Researcher: The target is a bacterial WYL domain-containing protein, possibly just one domain of it. What is the site like?

Modeller: It spans the N-terminus, a strand surface with hydrophobic and acidic side chains, and loops rich in charged residues.

Researcher: The target sequence is: MNLDEKKAVRILYTNYRGETALRVVYPERIVFDSTDWHPEQQWLLEAFDQDRGAVRLFAMKDIKAWVEME

The starting antibody Fv is: VH: QVQLVQSGAEVKKPGASVKVSCKASGYNSTYHPINWVRQAPGQGLEWMGWIIFAVQLTNYAQKVQGRVTMTADTSTSTAYMDLRSLRSDDTAVYYCARLKVDDDDYSPIGMDVWGQGTTVTVSS VL: DIVMTQTPLSLSVTPGQPASISCKSSQSLLASDGKYRLYWYLQKPGQPPQLLIYEVSNRFSGVPDRFSGSGSGTDFTLKISRVEAEDVGIYYCMQLLNARATFGQGTKVEIK

Co-folded model of the target and the binder:
């Protein structure tokens, strides 16, 4: 799928260092898995992070807010 | 260690299509883009777009939008760039390059590994 | 798309002398994380490009410290303090804001 065909959302996300920031992401799916930063299996959002230019796994428990783009 | 190996040179007529392959080895993350960048003879670098293997997500440069299709086969770790309706000004060396992202803060480090390049010649 | 303009387009340098390349963008390259998405590459004759500098001033692994980058906003500079024969090639700046890349036209560096 082309990025132009996807909807972006804004998430308020707290990383493992406790830093909270808004990120523009393109959601793909929710998976139950682990990462280097989250070694226990949990629900993760697999999404393209526009500012970083790569897909990331975001811990669902650390998404503090979910806001549609205008 | 990451290595990108591309398919061999192609000679095409105007109006034809070309499909260039880029095989990644030593590349563990399918979440980072493989970029396609071309360079016409004596000219600079021109970004064409990228693909992310794991999600088959693509983003194309406006100049080639509608003529390019980027795909990936995750089972073979191979990216493909298909350029259609070829013109003489599509004659170029086509590179694939991976975008490296910092392990800690996910900052984009840049295109650190490049394929060897694939020469595509379009002549009438 | 963001336009990247390099000057000069060609440099002829006596070995051991400094070189400086300017790169200007049509809009600010500042990303939401407070970093500028500005990169420098060297393409040596007959080779693919290689990454030199990322995010304005950080040298990529293995890049000699005679290469340095600076700048902010829309104005960026690559400096080579003492040009060596192995530095010959074409230098490109690149922006990567919003996951879309644009290269400058390139600056050819030659030894006199």
């Amino acid at each position: 799928m082309n990025l132009d065909e996807k909807k972006a959302v804004r998430i308020l996300y707290t990383n493992y260092r406790g830093e909270t920031a808004l990120r523009v992401v393109y959601p793909e799916r929710i998976v139950f898995d682990s990462t280097d930063w989250h070694p226990e299996q949990q629900w993760l959002l697999e999404a393209f992070d526009q500012d970083r230019g790569a897909v990331r796994l975001f811990a669902m428990k650390d998404i503090k807010a979910w806001v549609e783009m205008e | 260690q990451v290595q990108l190996v591309q398919s061999g040179a192609e000679v095409k007529k105007p109006g034809a299509s070309v499909k260039v392959s880029c095989k990644a080895s030593g590349y563990n993350s399918t979440y980072h883009p493989i970029n396609w960048v071309r360079q016409a003879p004596g000219q600079g670098l021109e970004w064409m777009g990228w693909i992310i293997f794991a999600v088959q997500l693509t983003n194309y440069a406006q100049k080639v939008q509608g003529r390019v299709t980027m795909t990936a086969d995750t089972s073979t770790s191979t990216a493909y760039m298909d350029l259609r309706s070829l013109r003489s000004d599509d004659t170029a060396v086509y590179y694939c390059a991976r975008l490296k992202v910092d392990d800690d803060d996910y900052s984009p480090i840049g295109m650190d590994v490049w394929g060897q390049g694939t020469t595509v010649t379009v002549s009438s | 798309d963001i336009v990247m303009t390099q000057t000069p387009l060609s440099l002829s340098v006596t070995p051991g002398q400094p070189a400086s390349i300017s790169c200007k963008s049509s809009q600010s390259l500042l990303a939401s994380d407070g970093k500028y998405r500005l990169y420098w590459y060297l393409q040596k004759p007959g080779q693919p490009p290689q990454l030199l500098i990322y995010e304005v001033s950080n040298r990529f692994s293995g890049v000699p410290d005679r290469f340095s980058g600076s700048g902010s906003g829309t104005d960026f500079t690559l400096k080579i303090s003492r040009v060596e024969a192995e530095d010959v090639g074409i230098y490109y700046c690149m922006q990567l804001l919003n996951a879309r890349a644009t290269f400058g036209q390139g600056t050819k560096v030659e030894i006199k």

Modeller: All structures and outcomes here are computed, with no experiment behind them. Numbering is sequential along each chain, rather than by an antibody scheme. HC and LC mark the heavy and light chains, and unmarked residues in contacts belong to the target. Each candidate is made from, and compared with, the best design so far, the incumbent.

Researcher: How does HC histidine 32 to asparagine, in CDR-H1, fare?

Modeller: It scores above the start and becomes the incumbent. Both side chains only graze Ala54. HC Thr58 gains a hydrogen bond to Asn2 while other contacts disappear, so the reason is unclear.

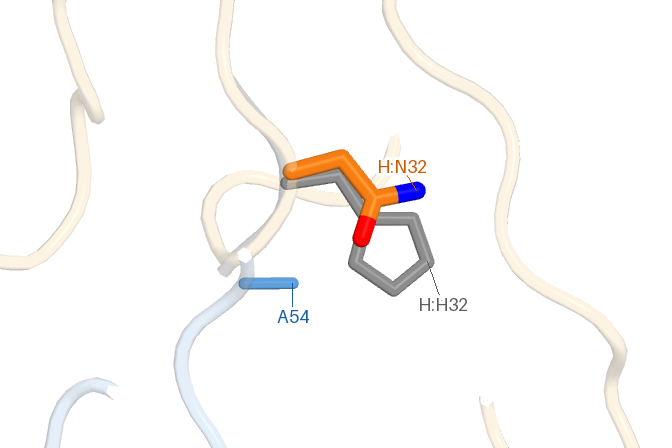
HC histidine 32 to asparagine near Ala54, with the old side chain gray, the new one orange and target residues blue. Throughout, dashed lines are the polar contacts of just the one model drawn; a bond that most other predictions lack is treated as absent in the text.

Researcher: What about HC tyrosine 31 to arginine in CDR-H1, with HC valine 101 to serine in CDR-H3?

Modeller: The pair scores above the incumbent and is carried forward. HC Arg31 turns a hydrogen bond with Glu46 into a salt bridge and still lies against Val55 and Leu57. Arginine's long stem and charged tip plausibly suit that mixed patch. HC Ser101 hardly reaches the target, but neither replacement is tested alone.

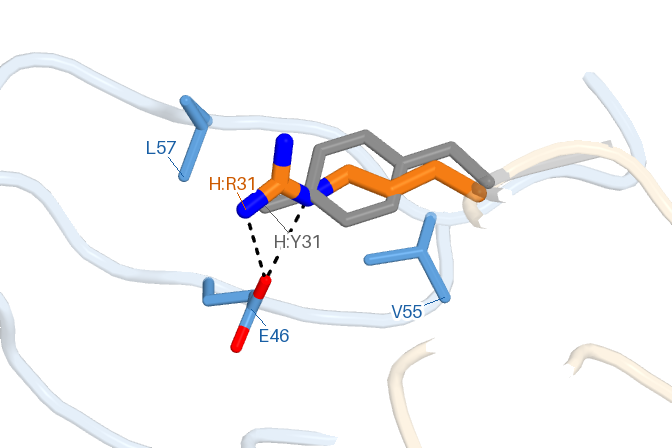
HC tyrosine 31 to arginine, with Glu46, Val55 and Leu57.

Researcher: And HC glutamine 56 to asparagine, in CDR-H2?

Modeller: It scores level and is not kept. The hydrogen bond to Met1 runs between backbones, so shortening the side chain leaves it intact.

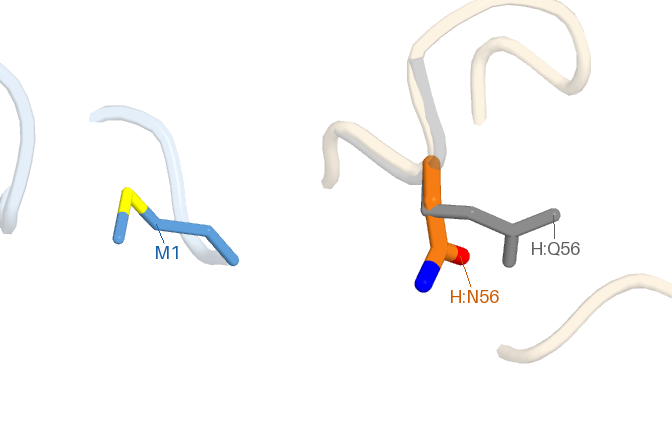
HC glutamine 56 to asparagine beside Met1.

Researcher: Suppose we combine HC alanine 54 to threonine in CDR-H2, HC aspartate 103 to tyrosine in CDR-H3, and LC alanine 99 to threonine in CDR-L3?

Modeller: That scores below the incumbent. HC Thr54 stays marginal, HC Tyr103 settles against Trp37, and LC Thr99 extends from Phe48 to Leu3 and Gln50. However, HC Tyr106 loses Trp37 and Arg56, and HC Asp104 its bond to Tyr16. Disturbing CDR-H3 may outweigh the gains, though no single replacement can be blamed.

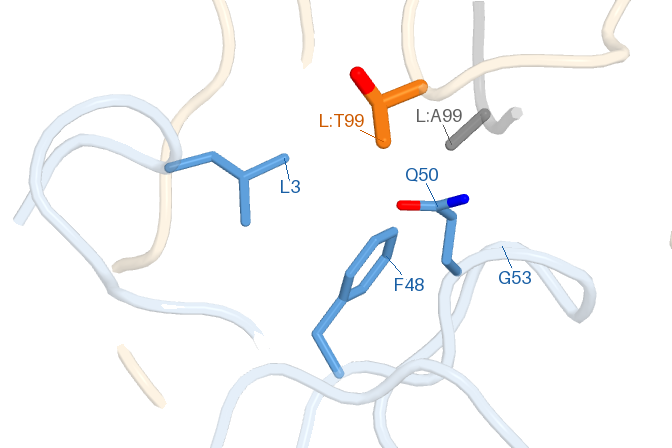
LC alanine 99 to threonine, with Leu3, Phe48 and Gln50.

Researcher: What does LC alanine 99 to serine do alone?

Modeller: The score is unchanged. Serine, similarly small, rests against Phe48 as alanine does.

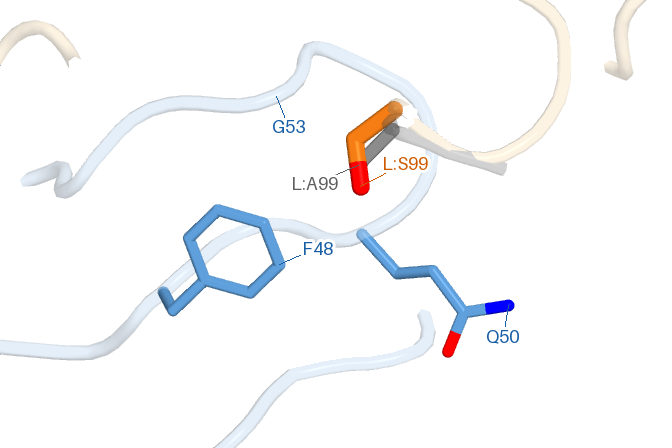
LC alanine 99 to serine near Phe48 and Gln50.

Researcher: How about LC alanine 31 to phenylalanine, in CDR-L1?

Modeller: It scores below the incumbent. The ring presses against Asp51, which alanine only brushes, and LC Ser32 loses its hydrogen bonds to that residue. Trading a carboxylate's polar partner for a hydrophobic neighbour probably costs.

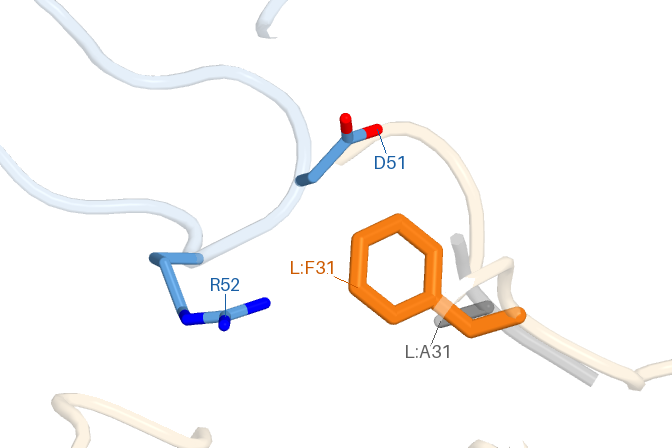
LC alanine 31 to phenylalanine beside Asp51 and Arg52.

Researcher: And HC glutamine 56 to asparagine together with LC alanine 99 to serine?

Modeller: They score on a par with the incumbent, which stays. The Met1 bond persists, and the serine swaps Phe48 contact for a hydrogen bond to the Gln50 backbone, with no evident benefit.

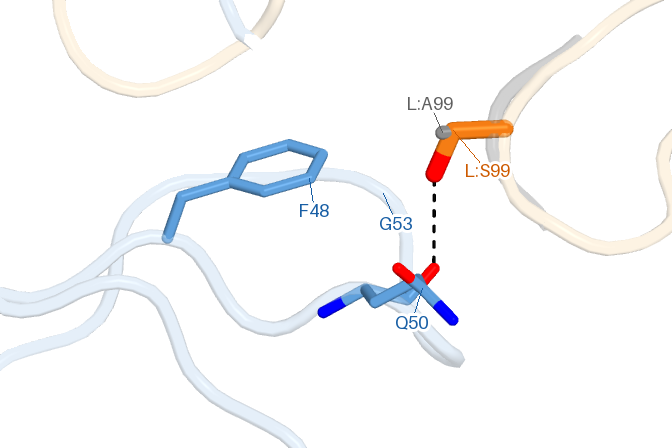
LC alanine 99 to serine, with Phe48, Gln50 and Gly53.

Researcher: What happens with HC valine 55 to tyrosine in CDR-H2 and HC tyrosine 106 to aspartate in CDR-H3?

Modeller: The result is a tie, so neither is kept. HC Tyr55 adds Glu46 to valine's contacts with Glu28 and the target's Val55. HC Asp106 largely gives up the ring's contacts with Trp37, Arg52 and Arg56, while HC Asp104 gains a salt bridge to Arg56. Gains and losses may cancel.

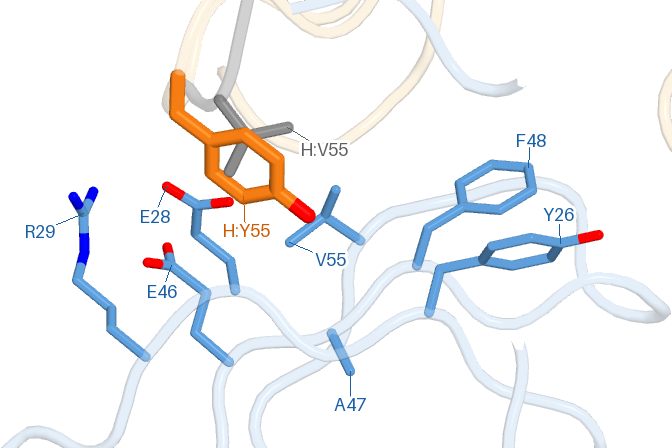
HC valine 55 to tyrosine, with Glu28, Glu46 and Val55.

Researcher: Take those same replacements and add HC glycine 110 to tyrosine, in CDR-H3.

Modeller: This candidate scores above the incumbent, and all three are carried forward. HC Asp106 now hydrogen-bonds to Tyr16 and forms a salt bridge with Arg17, while HC Ser101 and HC Asp102 bond to Arg52. HC Tyr110 has no lasting target contact, yet it alone separates this candidate from the previous one. Replacing flexible glycine may reshape the acidic loop to fit the target's arginines.

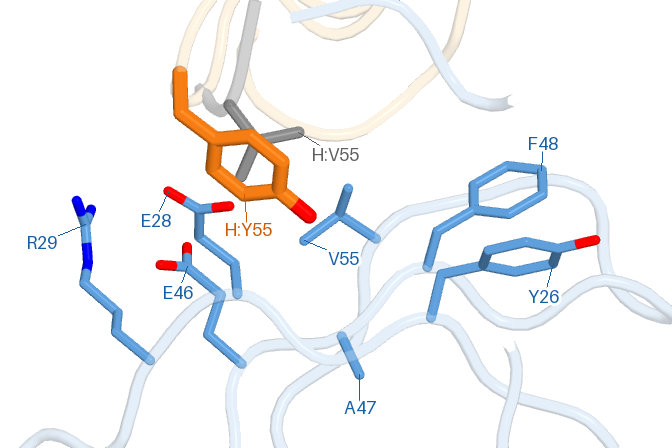
HC valine 55 to tyrosine among Tyr26, Glu28, Glu46 and Val55.

Researcher: What of HC tyrosine 55 to threonine with HC aspartate 106 to tyrosine?

Modeller: It scores about the same. The smaller threonine loses Glu46. HC Tyr106 gives up the salt bridge but lies against Arg17 and hydrogen-bonds to Asn15 and Glu19, which may compensate.

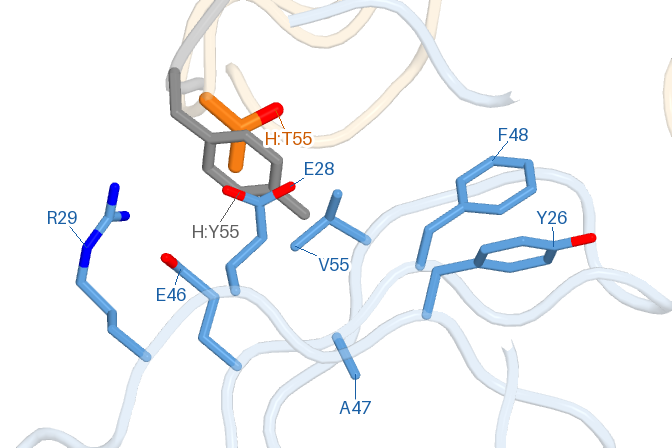
HC tyrosine 55 to threonine near Glu28, Glu46 and Val55.

Researcher: Consider HC tyrosine 55 to glutamine, with LC alanine 31 to proline and LC serine 32 to arginine in CDR-L1.

Modeller: The score holds level. HC Gln55 hydrogen-bonds to Glu46, but HC Arg31 loses its salt bridge there. LC Pro31 stays peripheral. LC Arg32 upgrades a hydrogen bond with Asp51 to a salt bridge, perhaps offset by repulsion from nearby Arg23.

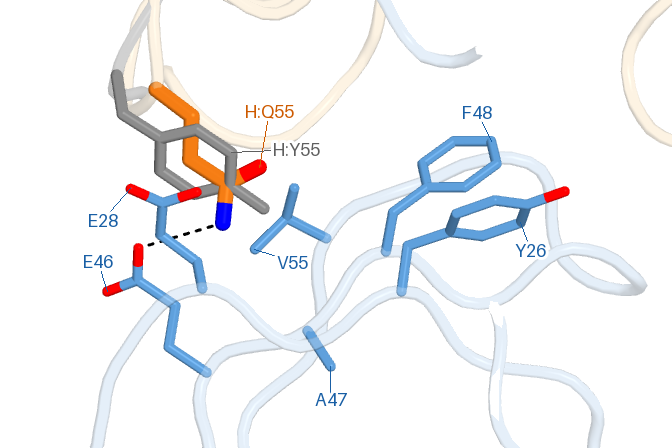
HC tyrosine 55 to glutamine, with Glu28, Glu46 and Val55.

Researcher: And HC tyrosine 55 to arginine, HC aspartate 103 to glycine, and LC asparagine 98 to arginine in CDR-L3?

Modeller: Together they score below the incumbent. HC Arg55 keeps only Glu28 and approaches the like-charged Arg29. Glycine forfeits the aspartate's salt bridge to Arg56, and LC Arg98 loses the hydrogen bond to Gln50. Any of these could contribute.

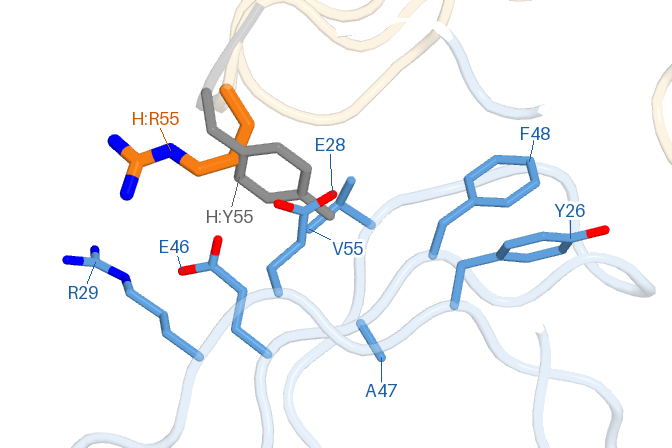
HC tyrosine 55 to arginine near Glu28 and Arg29.

Researcher: How does HC tyrosine 55 to lysine do with HC aspartate 106 to tryptophan?

Modeller: It scores even with the incumbent. Lysine also keeps only Glu28, so positive charge here need not lower the score. Tryptophan replaces aspartate's polar bonds with broad contact against Arg17 and Trp37, apparently an acceptable exchange.

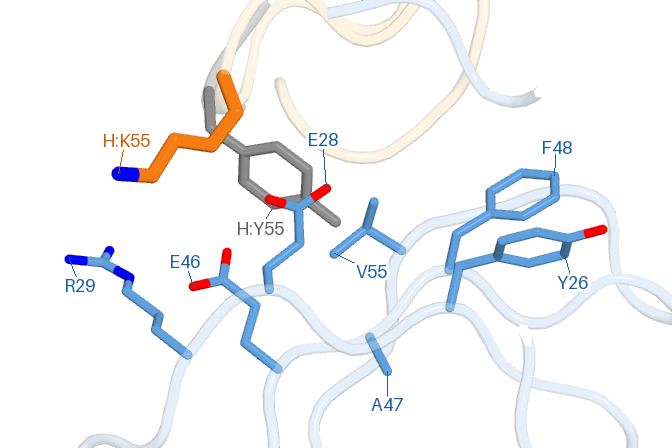
HC tyrosine 55 to lysine, with Glu28 and Glu46.

Researcher: What about HC tryptophan 50 to methionine, in CDR-H2?

Modeller: That scores below the incumbent. Tryptophan spans Leu3 and Phe48, whereas methionine reaches only Phe48. The slimmer side chain probably leaves this hydrophobic patch underfilled.

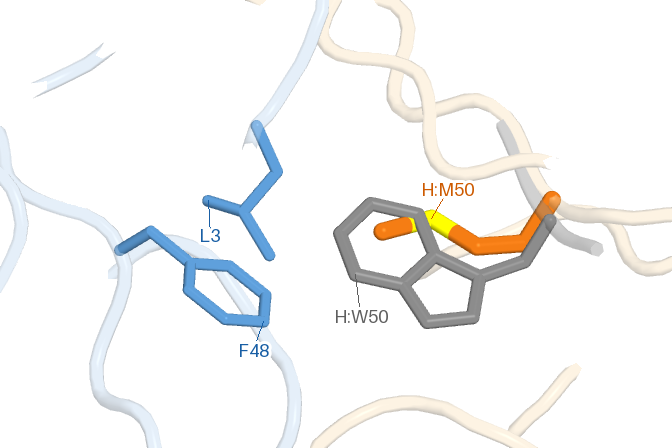
HC tryptophan 50 to methionine beside Leu3 and Phe48.

Researcher: And HC serine 107 to aspartate, in CDR-H3?

Modeller: The score does not move appreciably. Both bond to Arg52 through their backbone, and the added charge forms no salt bridge. Nearby, HC Asp103 trades its salt bridge with Arg56 for a backbone hydrogen bond.

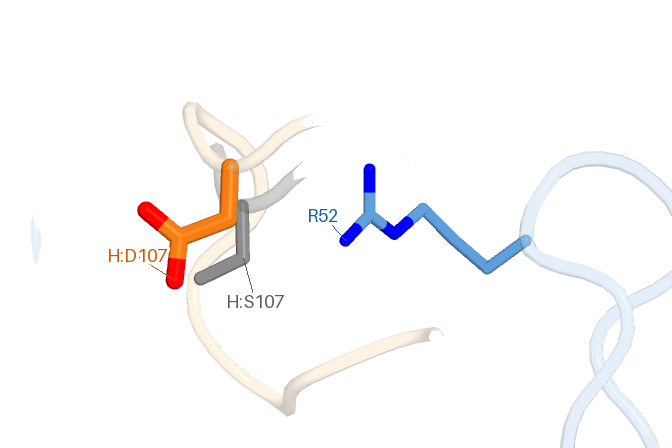
HC serine 107 to aspartate beside Arg52.

Researcher: How does HC tryptophan 50 to isoleucine fare?

Modeller: It scores far below the incumbent. The short, branched side chain holds neither Leu3 nor Phe48, and HC Arg31 loses Glu46 and Val55, suggesting a wider shift in the interface. Hydrophobicity without reach seems insufficient.

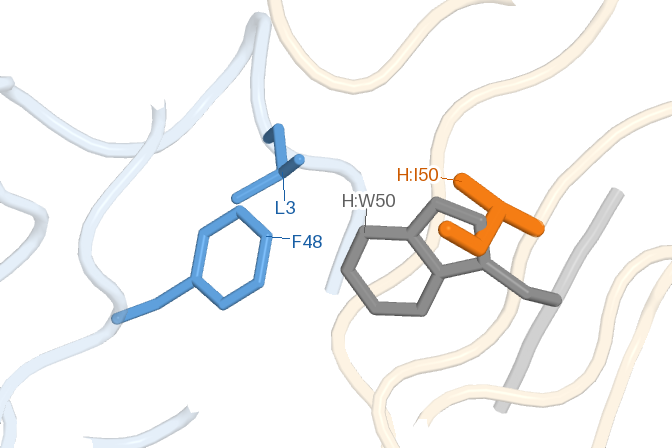
HC tryptophan 50 to isoleucine, with Leu3 and Phe48.

Researcher: What about HC tyrosine 55 to tryptophan, HC aspartate 106 to tyrosine, and LC aspartate 33 to asparagine in CDR-L1?

Modeller: They score level. HC Trp55 reaches further, to Ala47 and Phe48, but HC Arg31 loses its salt bridge. HC Tyr106 again trades charge pairing for ring contact and hydrogen bonds, and LC Asn33 loses only a faint touch on Asp51.

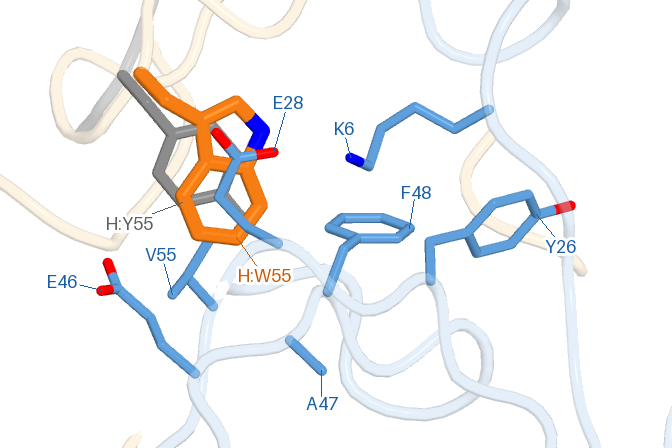
HC tyrosine 55 to tryptophan near Glu46, Ala47 and Phe48.

Researcher: And HC tyrosine 55 to tryptophan with HC glutamine 56 to glycine?

Modeller: It scores neither above nor below. Tryptophan adds Lys6, Ala47, Phe48 and a hydrogen bond to Glu46, perhaps offset by HC Arg31 again losing its salt bridge. Even glycine preserves the backbone bond to Met1.

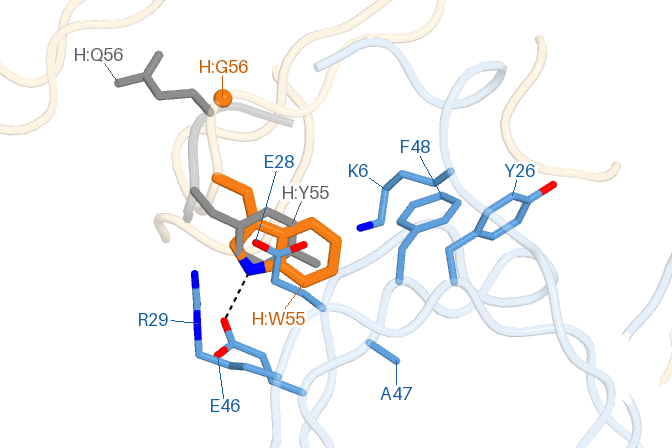
HC tyrosine 55 to tryptophan and HC glutamine 56 to glycine, with Lys6, Glu46 and Phe48.

Researcher: Which design is best overall?

Modeller: The one carrying HC Arg31, Asn32, Tyr55, Ser101, Asp106 and Tyr110, with LC unchanged. It scores far above the start, and its interface is confidently predicted.

Its sequence is: VH: QVQLVQSGAEVKKPGASVKVSCKASGYNSTRNPINWVRQAPGQGLEWMGWIIFAYQLTNYAQKVQGRVTMTADTSTSTAYMDLRSLRSDDTAVYYCARLKSDDDDDSPIYMDVWGQGTTVTVSS VL: DIVMTQTPLSLSVTPGQPASISCKSSQSLLASDGKYRLYWYLQKPGQPPQLLIYEVSNRFSGVPDRFSGSGSGTDFTLKISRVEAEDVGIYYCMQLLNARATFGQGTKVEIK

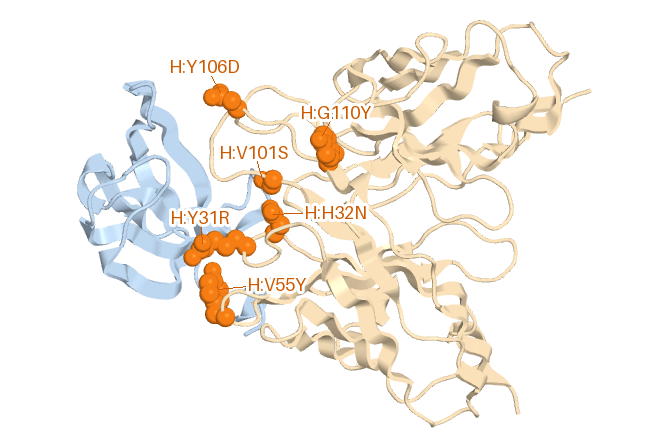
The final complex, with the target pale blue, the binder pale orange and side chains differing from the start as orange spheres.

Researcher: So what does this target want from a binder?

Modeller: The predictions favor a large aromatic at HC position 50, covering Leu3 and Phe48, alongside a CDR-H2 backbone that pairs with the target's N-terminus. They favor an acidic CDR-H3 facing Arg17, Arg23, Arg52 and Arg56, apparently helped by HC Tyr110. The best design also has HC Arg31 at Glu46, and polar LC Ser32 and LC Asn98 at Asp51 and Gln50.

HC positions 55, 56 and 106 accept varied side chains, and extra contact alone brings no dependable gain. The predictions argue against shrinking HC Trp50 or putting phenylalanine at LC position 31. They also caution against replacing HC Asp103, although that evidence comes only from combined replacements.